Side-chain replacements in a minibinder against a DUF3037 domain-containing protein

The surface that the binder covers is largely helical, with flanking loops, and mixes hydrophobic side chains with charged ones. It belongs to a DUF3037 domain-containing protein from Gammaproteobacteria, and the starting binder is a three-helix design of 74 residues. However plausible they appear, all structures and binding effects described here are computed predictions, not measurements.

Target sequence: MKNLVRYSVIRFMPFAETQEFANVGIVIHAPHIGSVLFKLANKRFSRVTQFFDDLDGQLYANAIEMFWHELQRVQDFAKNMRGKELAAFMDEVTRQREGFLTFSETAVLLTSESLETVLEMLFQQYVGRSFNTKEHRETLRVLI

Starting binder: DDEDYERLLERIQKEHEEDQEYYGNVFEKLLEQGEDDEEKRRQVERMLRYARSGSLIEYMAEYYEERKEEEEEE

The predicted pose of the binder on its target:
Amino acid sequence: MKNLVRYSVIRFMPFAETQEFANVGIVIHAPHIGSVLFKLANKRFSRVTQFFDDLDGQLYANAIEMFWHELQRVQDFAKNMRGKELAAFMDEVTRQREGFLTFSETAVLLTSESLETVLEMLFQQYVGRSFNTKEHRETLRVLI
Amino acid sequence: DDEDYERLLERIQKEHEEDQEYYGNVFEKLLEQGEDDEEKRRQVERMLRYARSGSLIEYMAEYYEERKEEEEEE
């Protein structure tokens, strides 16, 4: 049985002028099931500090932690929402706002995998390559 | 099971206010420790503005009020 999963990539944008960003997380929801799940990069995520040489690591770490609390609140607030209600709510949650942490436009996929599996798959695809094997680190270094 | 939305919103608002106070203090310390680094000061000032933002909390409160009004009219 395949289900529609809607997701956004979470972007860290410490410099408004350049609009450079790093992917630091994934948030997903599945209207049929009525769940919101998310995963954020570690607050010591080396990819961010390697990409932004002039970024204070304490600034990043605290920003990620604070946003983690915000996403938990979203998850709690939406825990009884389903269907069109959940999709509309999450569209507004992920709409562009001021800040260092923003969301990509909502994307969709159709899957038979569990939401937890989908979350991990998306996280590894968009965010997680800096934590991989030596081989993956060299590949990621070329792409960055 | 689930808490009443009113109690949930009150808890969420309180937690957000605690975060604003806590992270506001952290970022102000970073400003003080930044000395004469203009780039660092600019970055921290942007984070302070973000930390003091309430846009998601404001949206959740507005969502709750709209939902409550619709239920009362039905």

Each variant carries one replacement and is compared with the parent sequence, meaning the best design up to that point.

(1) The first variant has isoleucine in place of Val26, a residue of the binder's first helix that rests against target Asn62. Binding is predicted to be preserved. Isoleucine makes the same contact, so its extra carbon appears to add little, and valine is retained.

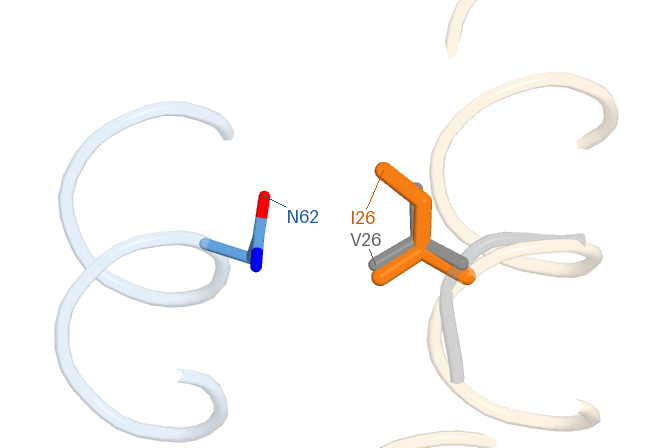
Isoleucine in place of Val26 near target Asn62, with the old side chain gray, the new one orange and the target's residues blue. In every panel, a dashed line is a polar contact in that particular model; some don't hold up in repeat predictions, and the text doesn't count them.

(2) Arg42, in the binder's second helix, only grazes target Glu17. If the binder takes on lysine here, its engagement with the target will likely be unchanged. Lysine keeps both the positive charge and the marginal contact, and the parent sequence stands.

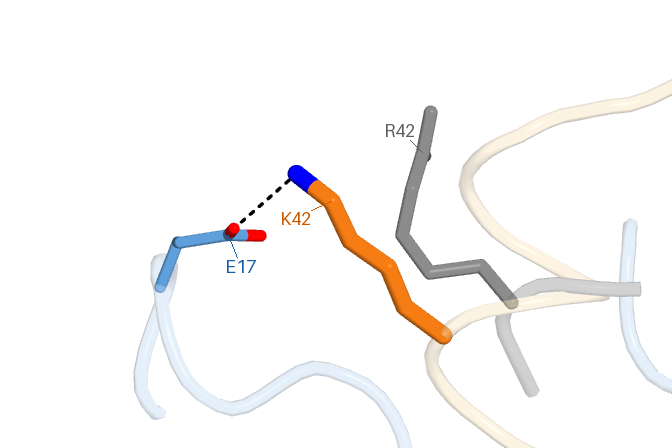
Lysine in place of Arg42, beside target Glu17.

(3) Tyr23, in the first helix, lies across target Asn62, Glu65, Met66 and His69 and hydrogen-bonds to Glu65. Histidine in its place weakens predicted affinity. The smaller ring hydrogen-bonds to Asn62 instead and no longer reaches His69, which suggests that tyrosine's length matters. Tyrosine stays.

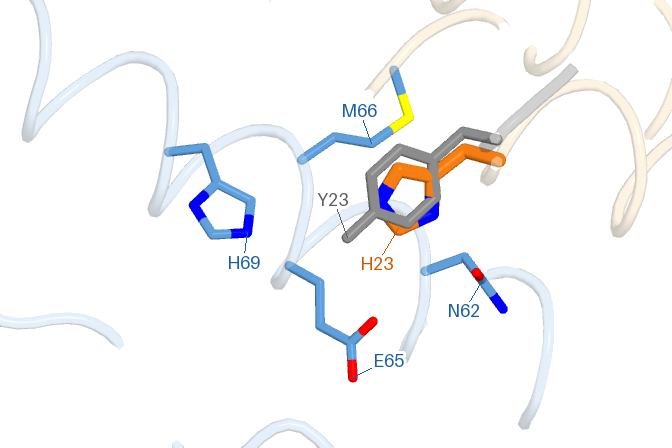
Histidine in place of Tyr23, with target Asn62, Glu65, Met66 and His69.

(4) With tyrosine in place of Glu15, a first-helix residue in faint contact with target Arg73, the modelled binder engages the target far worse than the parent sequence does. No reliable bound arrangement emerges, and the replacement is dropped. So light a contact hardly explains this, although losing a negative charge near the arginine may contribute.

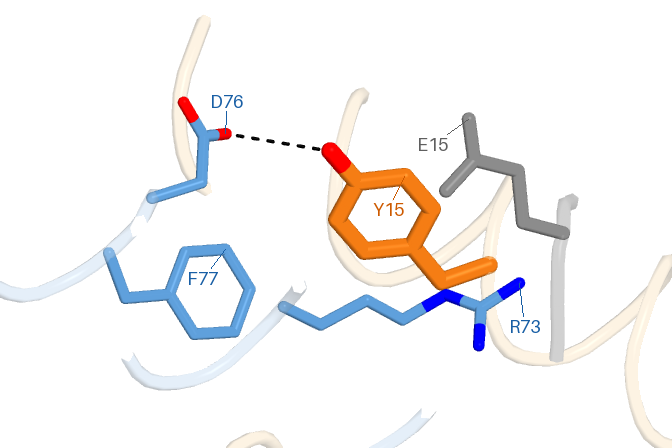
Tyrosine in place of Glu15, with target Arg73, Asp76 and Phe77.

(5) Met47, in the second helix, presses against target Leu59, Ala63 and Phe100. A variant with alanine here is set against the parent sequence, and its computed binding is far superior. Alanine touches only Phe100, but binder Val44 now meets target Leu59, and binder Arg46 gains a salt bridge to target Glu98 while losing a backbone hydrogen bond. Methionine may have been too bulky to let the helix settle. This variant becomes the parent sequence.

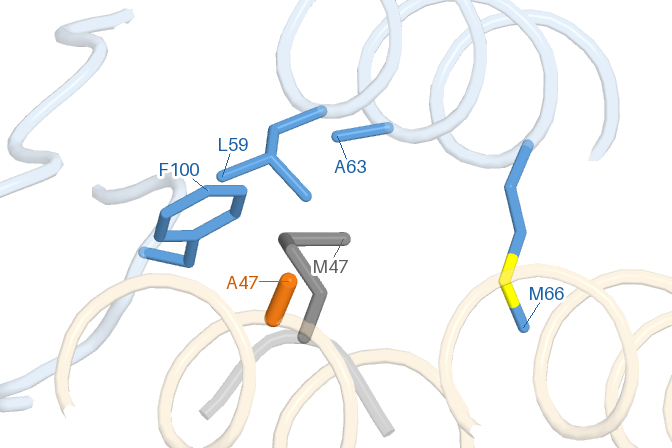
Alanine in place of Met47, with target Leu59, Ala63, Met66 and Phe100.

(6) Isoleucine in place of Gln43, which leans on target Phe15 from the second helix, leaves the binder's predicted hold far looser. The complex can no longer be modelled with confidence. A branched, nonpolar side chain may fit poorly where flexible, polar glutamine sits, and glutamine is kept.

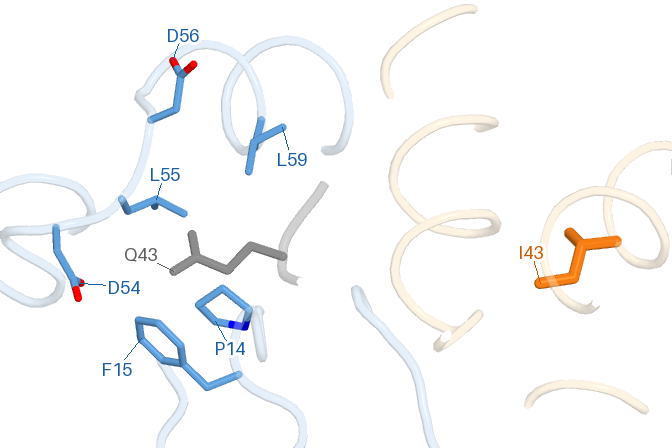
Isoleucine in place of Gln43, with the variant laid onto the earlier design's pose, near target Pro14, Phe15, Asp54, Leu55, Asp56 and Leu59.

(7) The next variant has aspartate in place of binder Ala47, which contacts target Phe100. Predicted binding is severely impaired, and no dependable docking is found. Burying a carboxylate among hydrophobic residues is probably costly. Taken with the methionine result, this suggests that the site needs a residue both small and nonpolar, and alanine remains.

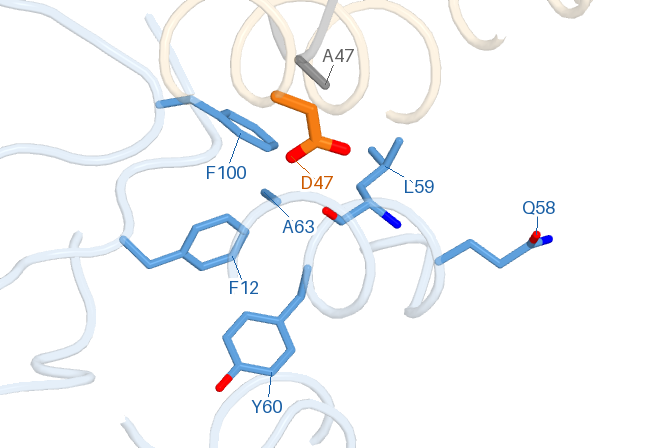
Aspartate in place of Ala47, with the variant laid onto the earlier design's pose, near target Phe12, Gln58, Leu59, Tyr60, Ala63 and Phe100.

(8) Arg67, in the binder's third helix, forms a salt bridge with target Glu85. Should the binder take on asparagine here, its engagement is expected to be preserved. Asparagine makes no lasting contact with the target, so the bridge seems dispensable, as solvent-exposed ion pairs often are. The parent sequence is unchanged.

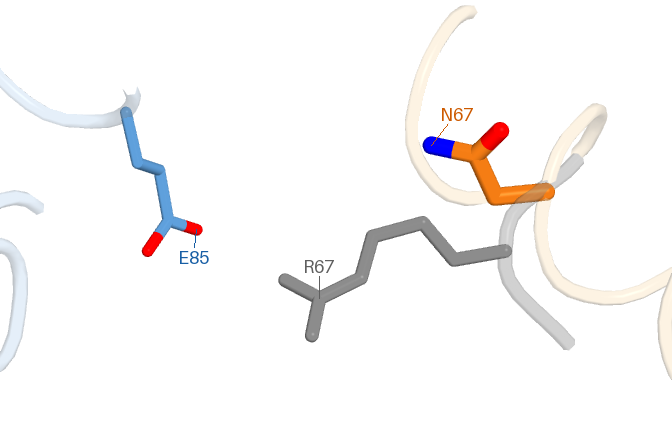
Asparagine in place of Arg67, beside target Glu85.

(9) Valine in place of binder Tyr23, the residue spanning target Asn62, Glu65, Met66 and His69, greatly weakens predicted affinity. Valine reaches only Asn62 and Met66. Like histidine, it loses the His69 contact and the hydrogen bond to Glu65, but it also loses Glu65 altogether, which may explain the heavier penalty. Tyrosine is again retained.

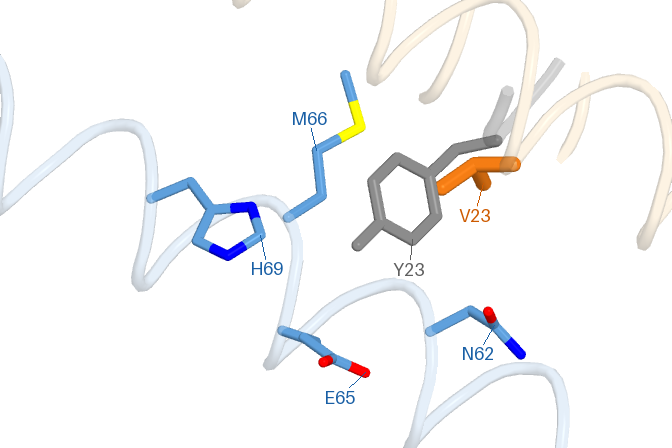
Valine in place of Tyr23, with target Asn62, Glu65, Met66 and His69.

(10) In the current parent sequence, binder Val26 just brushes target Asn62. With tryptophan in its place, the target is predicted to be engaged about as well as before. The indole covers target Gln58, Leu59 and Asn62, while binder Leu30 loses its contact with Gln58. As with isoleucine, added bulk seems tolerated without net benefit, and valine stays.

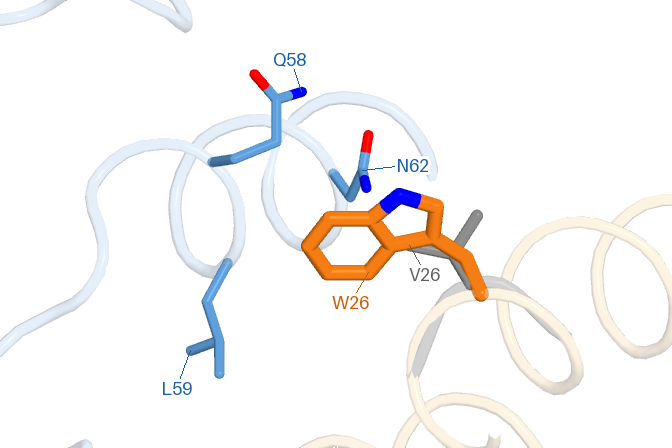
Tryptophan in place of Val26, with target Gln58, Leu59 and Asn62.

(11) Tyr59, in the binder's third helix, makes only a glancing contact with target Glu92. When a variant with glutamate here is set against the parent sequence, its computed binding is indistinguishable. The new carboxylate lies near the like charge of Glu92, but water may screen the repulsion. The replacement is not carried forward.

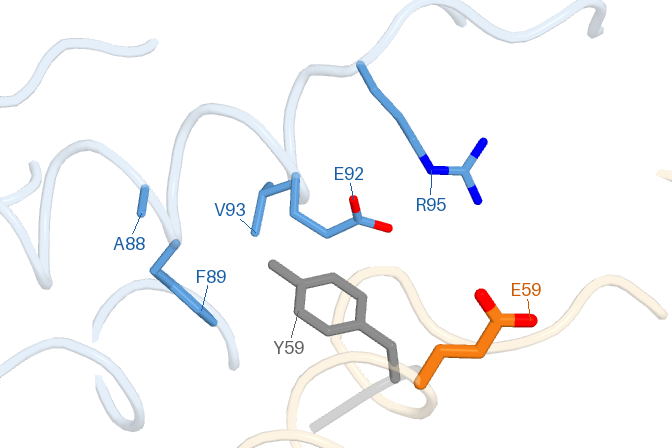
Glutamate in place of Tyr59, with target Ala88, Phe89, Glu92, Val93 and Arg95.

(12) Asp19, in the first helix, touches target Met66, hydrogen-bonds to target His69 and forms a salt bridge with target Arg73. Arginine in its place leaves the modelled hold far looser, with no trustworthy placement of the binder. Reversing the charge presumably turns attraction to Arg73 into repulsion, and aspartate is kept.

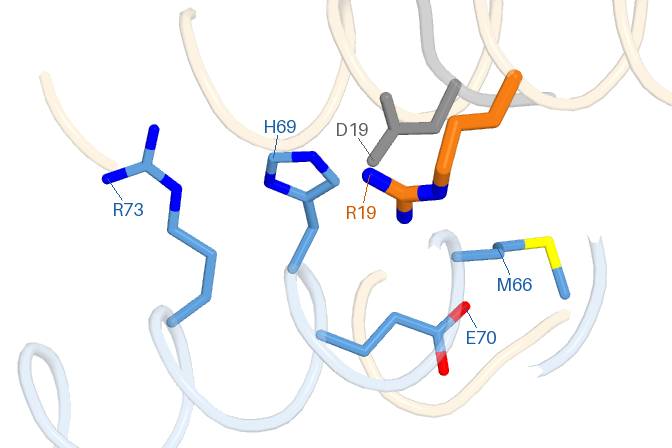
Arginine in place of Asp19, with target Met66, His69, Glu70 and Arg73.

(13) Glycine in place of Ala51 removes a second-helix methyl group that scarcely meets target Met66. Binding is predicted to be strongly impaired. Glycine has no persistent target contact, binder Arg46 loses its salt bridge to target Glu98, and binder Tyr50 loses its hydrogen bond to the backbone of target Ala63. Glycine's flexibility may unsettle the helix that carries both residues. Alanine remains.

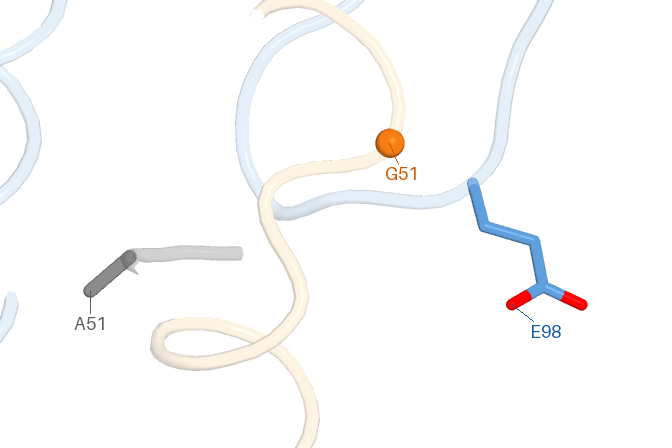
Glycine in place of Ala51, with the old binder laid onto the new pose and target Glu98 drawn.

(14) Tyr50, in the second helix, nestles among target Ala63, Met66, Phe67, Phe100 and Leu101 and hydrogen-bonds to the backbone of Ala63 and Phe67. If the binder takes on isoleucine here, its engagement will likely be impaired. Isoleucine touches only target Gly99 and Phe100, apparently lacking the reach to fill the site, and it has no hydroxyl to bond with. Tyrosine is retained.

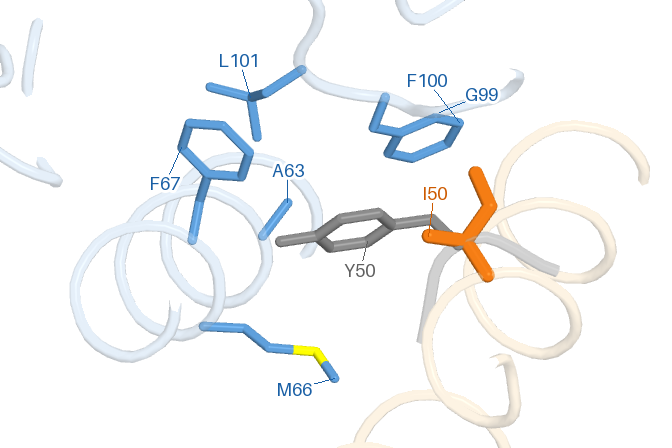
Isoleucine in place of Tyr50, with target Ala63, Met66, Phe67, Gly99, Phe100 and Leu101.

(15) Lysine in place of Ile12, a first-helix residue lying against target Arg73 and Phe77, lowers predicted affinity. Lysine forms a salt bridge with target Asp76, but binder Arg11 loses its own bridge to that residue, and position 12 no longer touches Phe77. Hydrophobic contact thus appears to be given up for a mere exchange of ion pairs. Isoleucine stays.

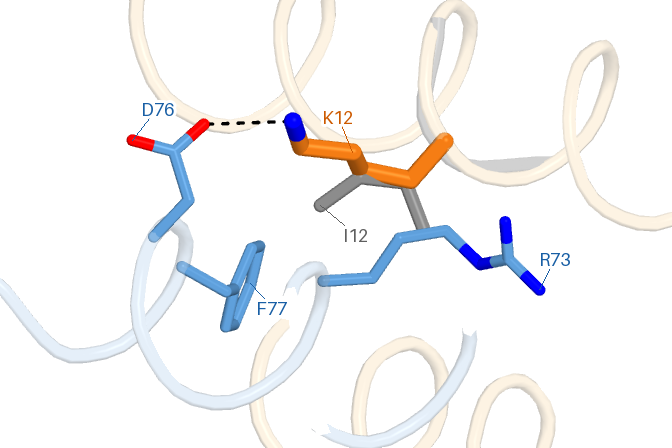
Lysine in place of Ile12, with target Arg73, Asp76 and Phe77.

(16) Ala61, in the binder's third helix, has no consistent contact with the target. With methionine in its place, the modelled binder engages the target better than the parent sequence does. Methionine makes no steady contact either, so the effect is probably indirect, perhaps through packing within the binder. Binder Tyr50 gains a hydrogen bond to target Glu70 as binder His16 loses one, and binder Leu30 reaches target Leu59, but these shifts do not clearly explain the gain. The replacement is adopted.

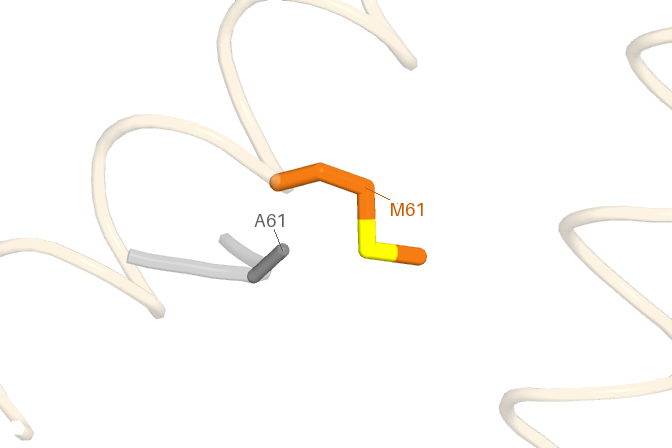
Methionine in place of Ala61, with the old binder laid onto the new pose and no target residue close enough to be drawn.

The best design overall has alanine in place of Met47 and methionine in place of Ala61. Its interface is modelled with confidence, and its predicted binding is far better than that of the starting binder.

Final binder: DDEDYERLLERIQKEHEEDQEYYGNVFEKLLEQGEDDEEKRRQVERALRYARSGSLIEYMMEYYEERKEEEEEE

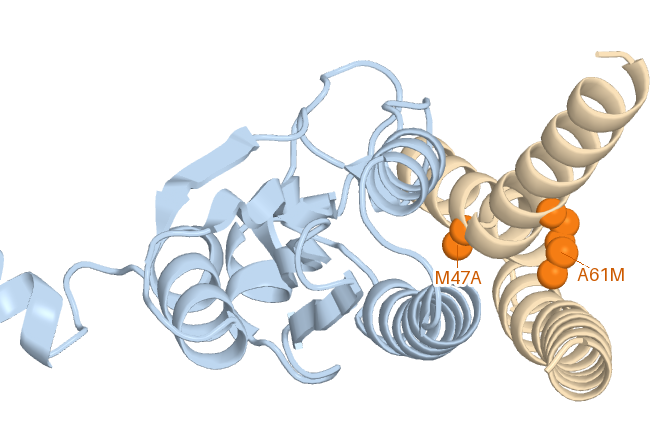
The whole final complex, with the target pale blue, the binder pale orange and the side chains that differ from the start shown as orange spheres.

Against this target, the predictions favor tyrosines at binder positions 23 and 50, where a long ring bearing a hydroxyl supplies both packing and hydrogen bonds. They favor acidic residues at 15 and 19, facing target Arg73, and a hydrophobic residue at 12, against target Phe77. In the second helix they prefer glutamine at 43 and alanine at 47 and 51, while methionine at 61 seems to help from outside the interface. Binder Arg46, Leu56 and Met60 also contact the target extensively in the final model, but their roles are untested. Positions 26, 42, 59 and 67 tolerate the replacements tried. The predictions argue against bulk or negative charge at 47, positive charge at 12 or 19, tyrosine at 15, isoleucine at 43, glycine at 51, and shorter side chains at 23 or 50.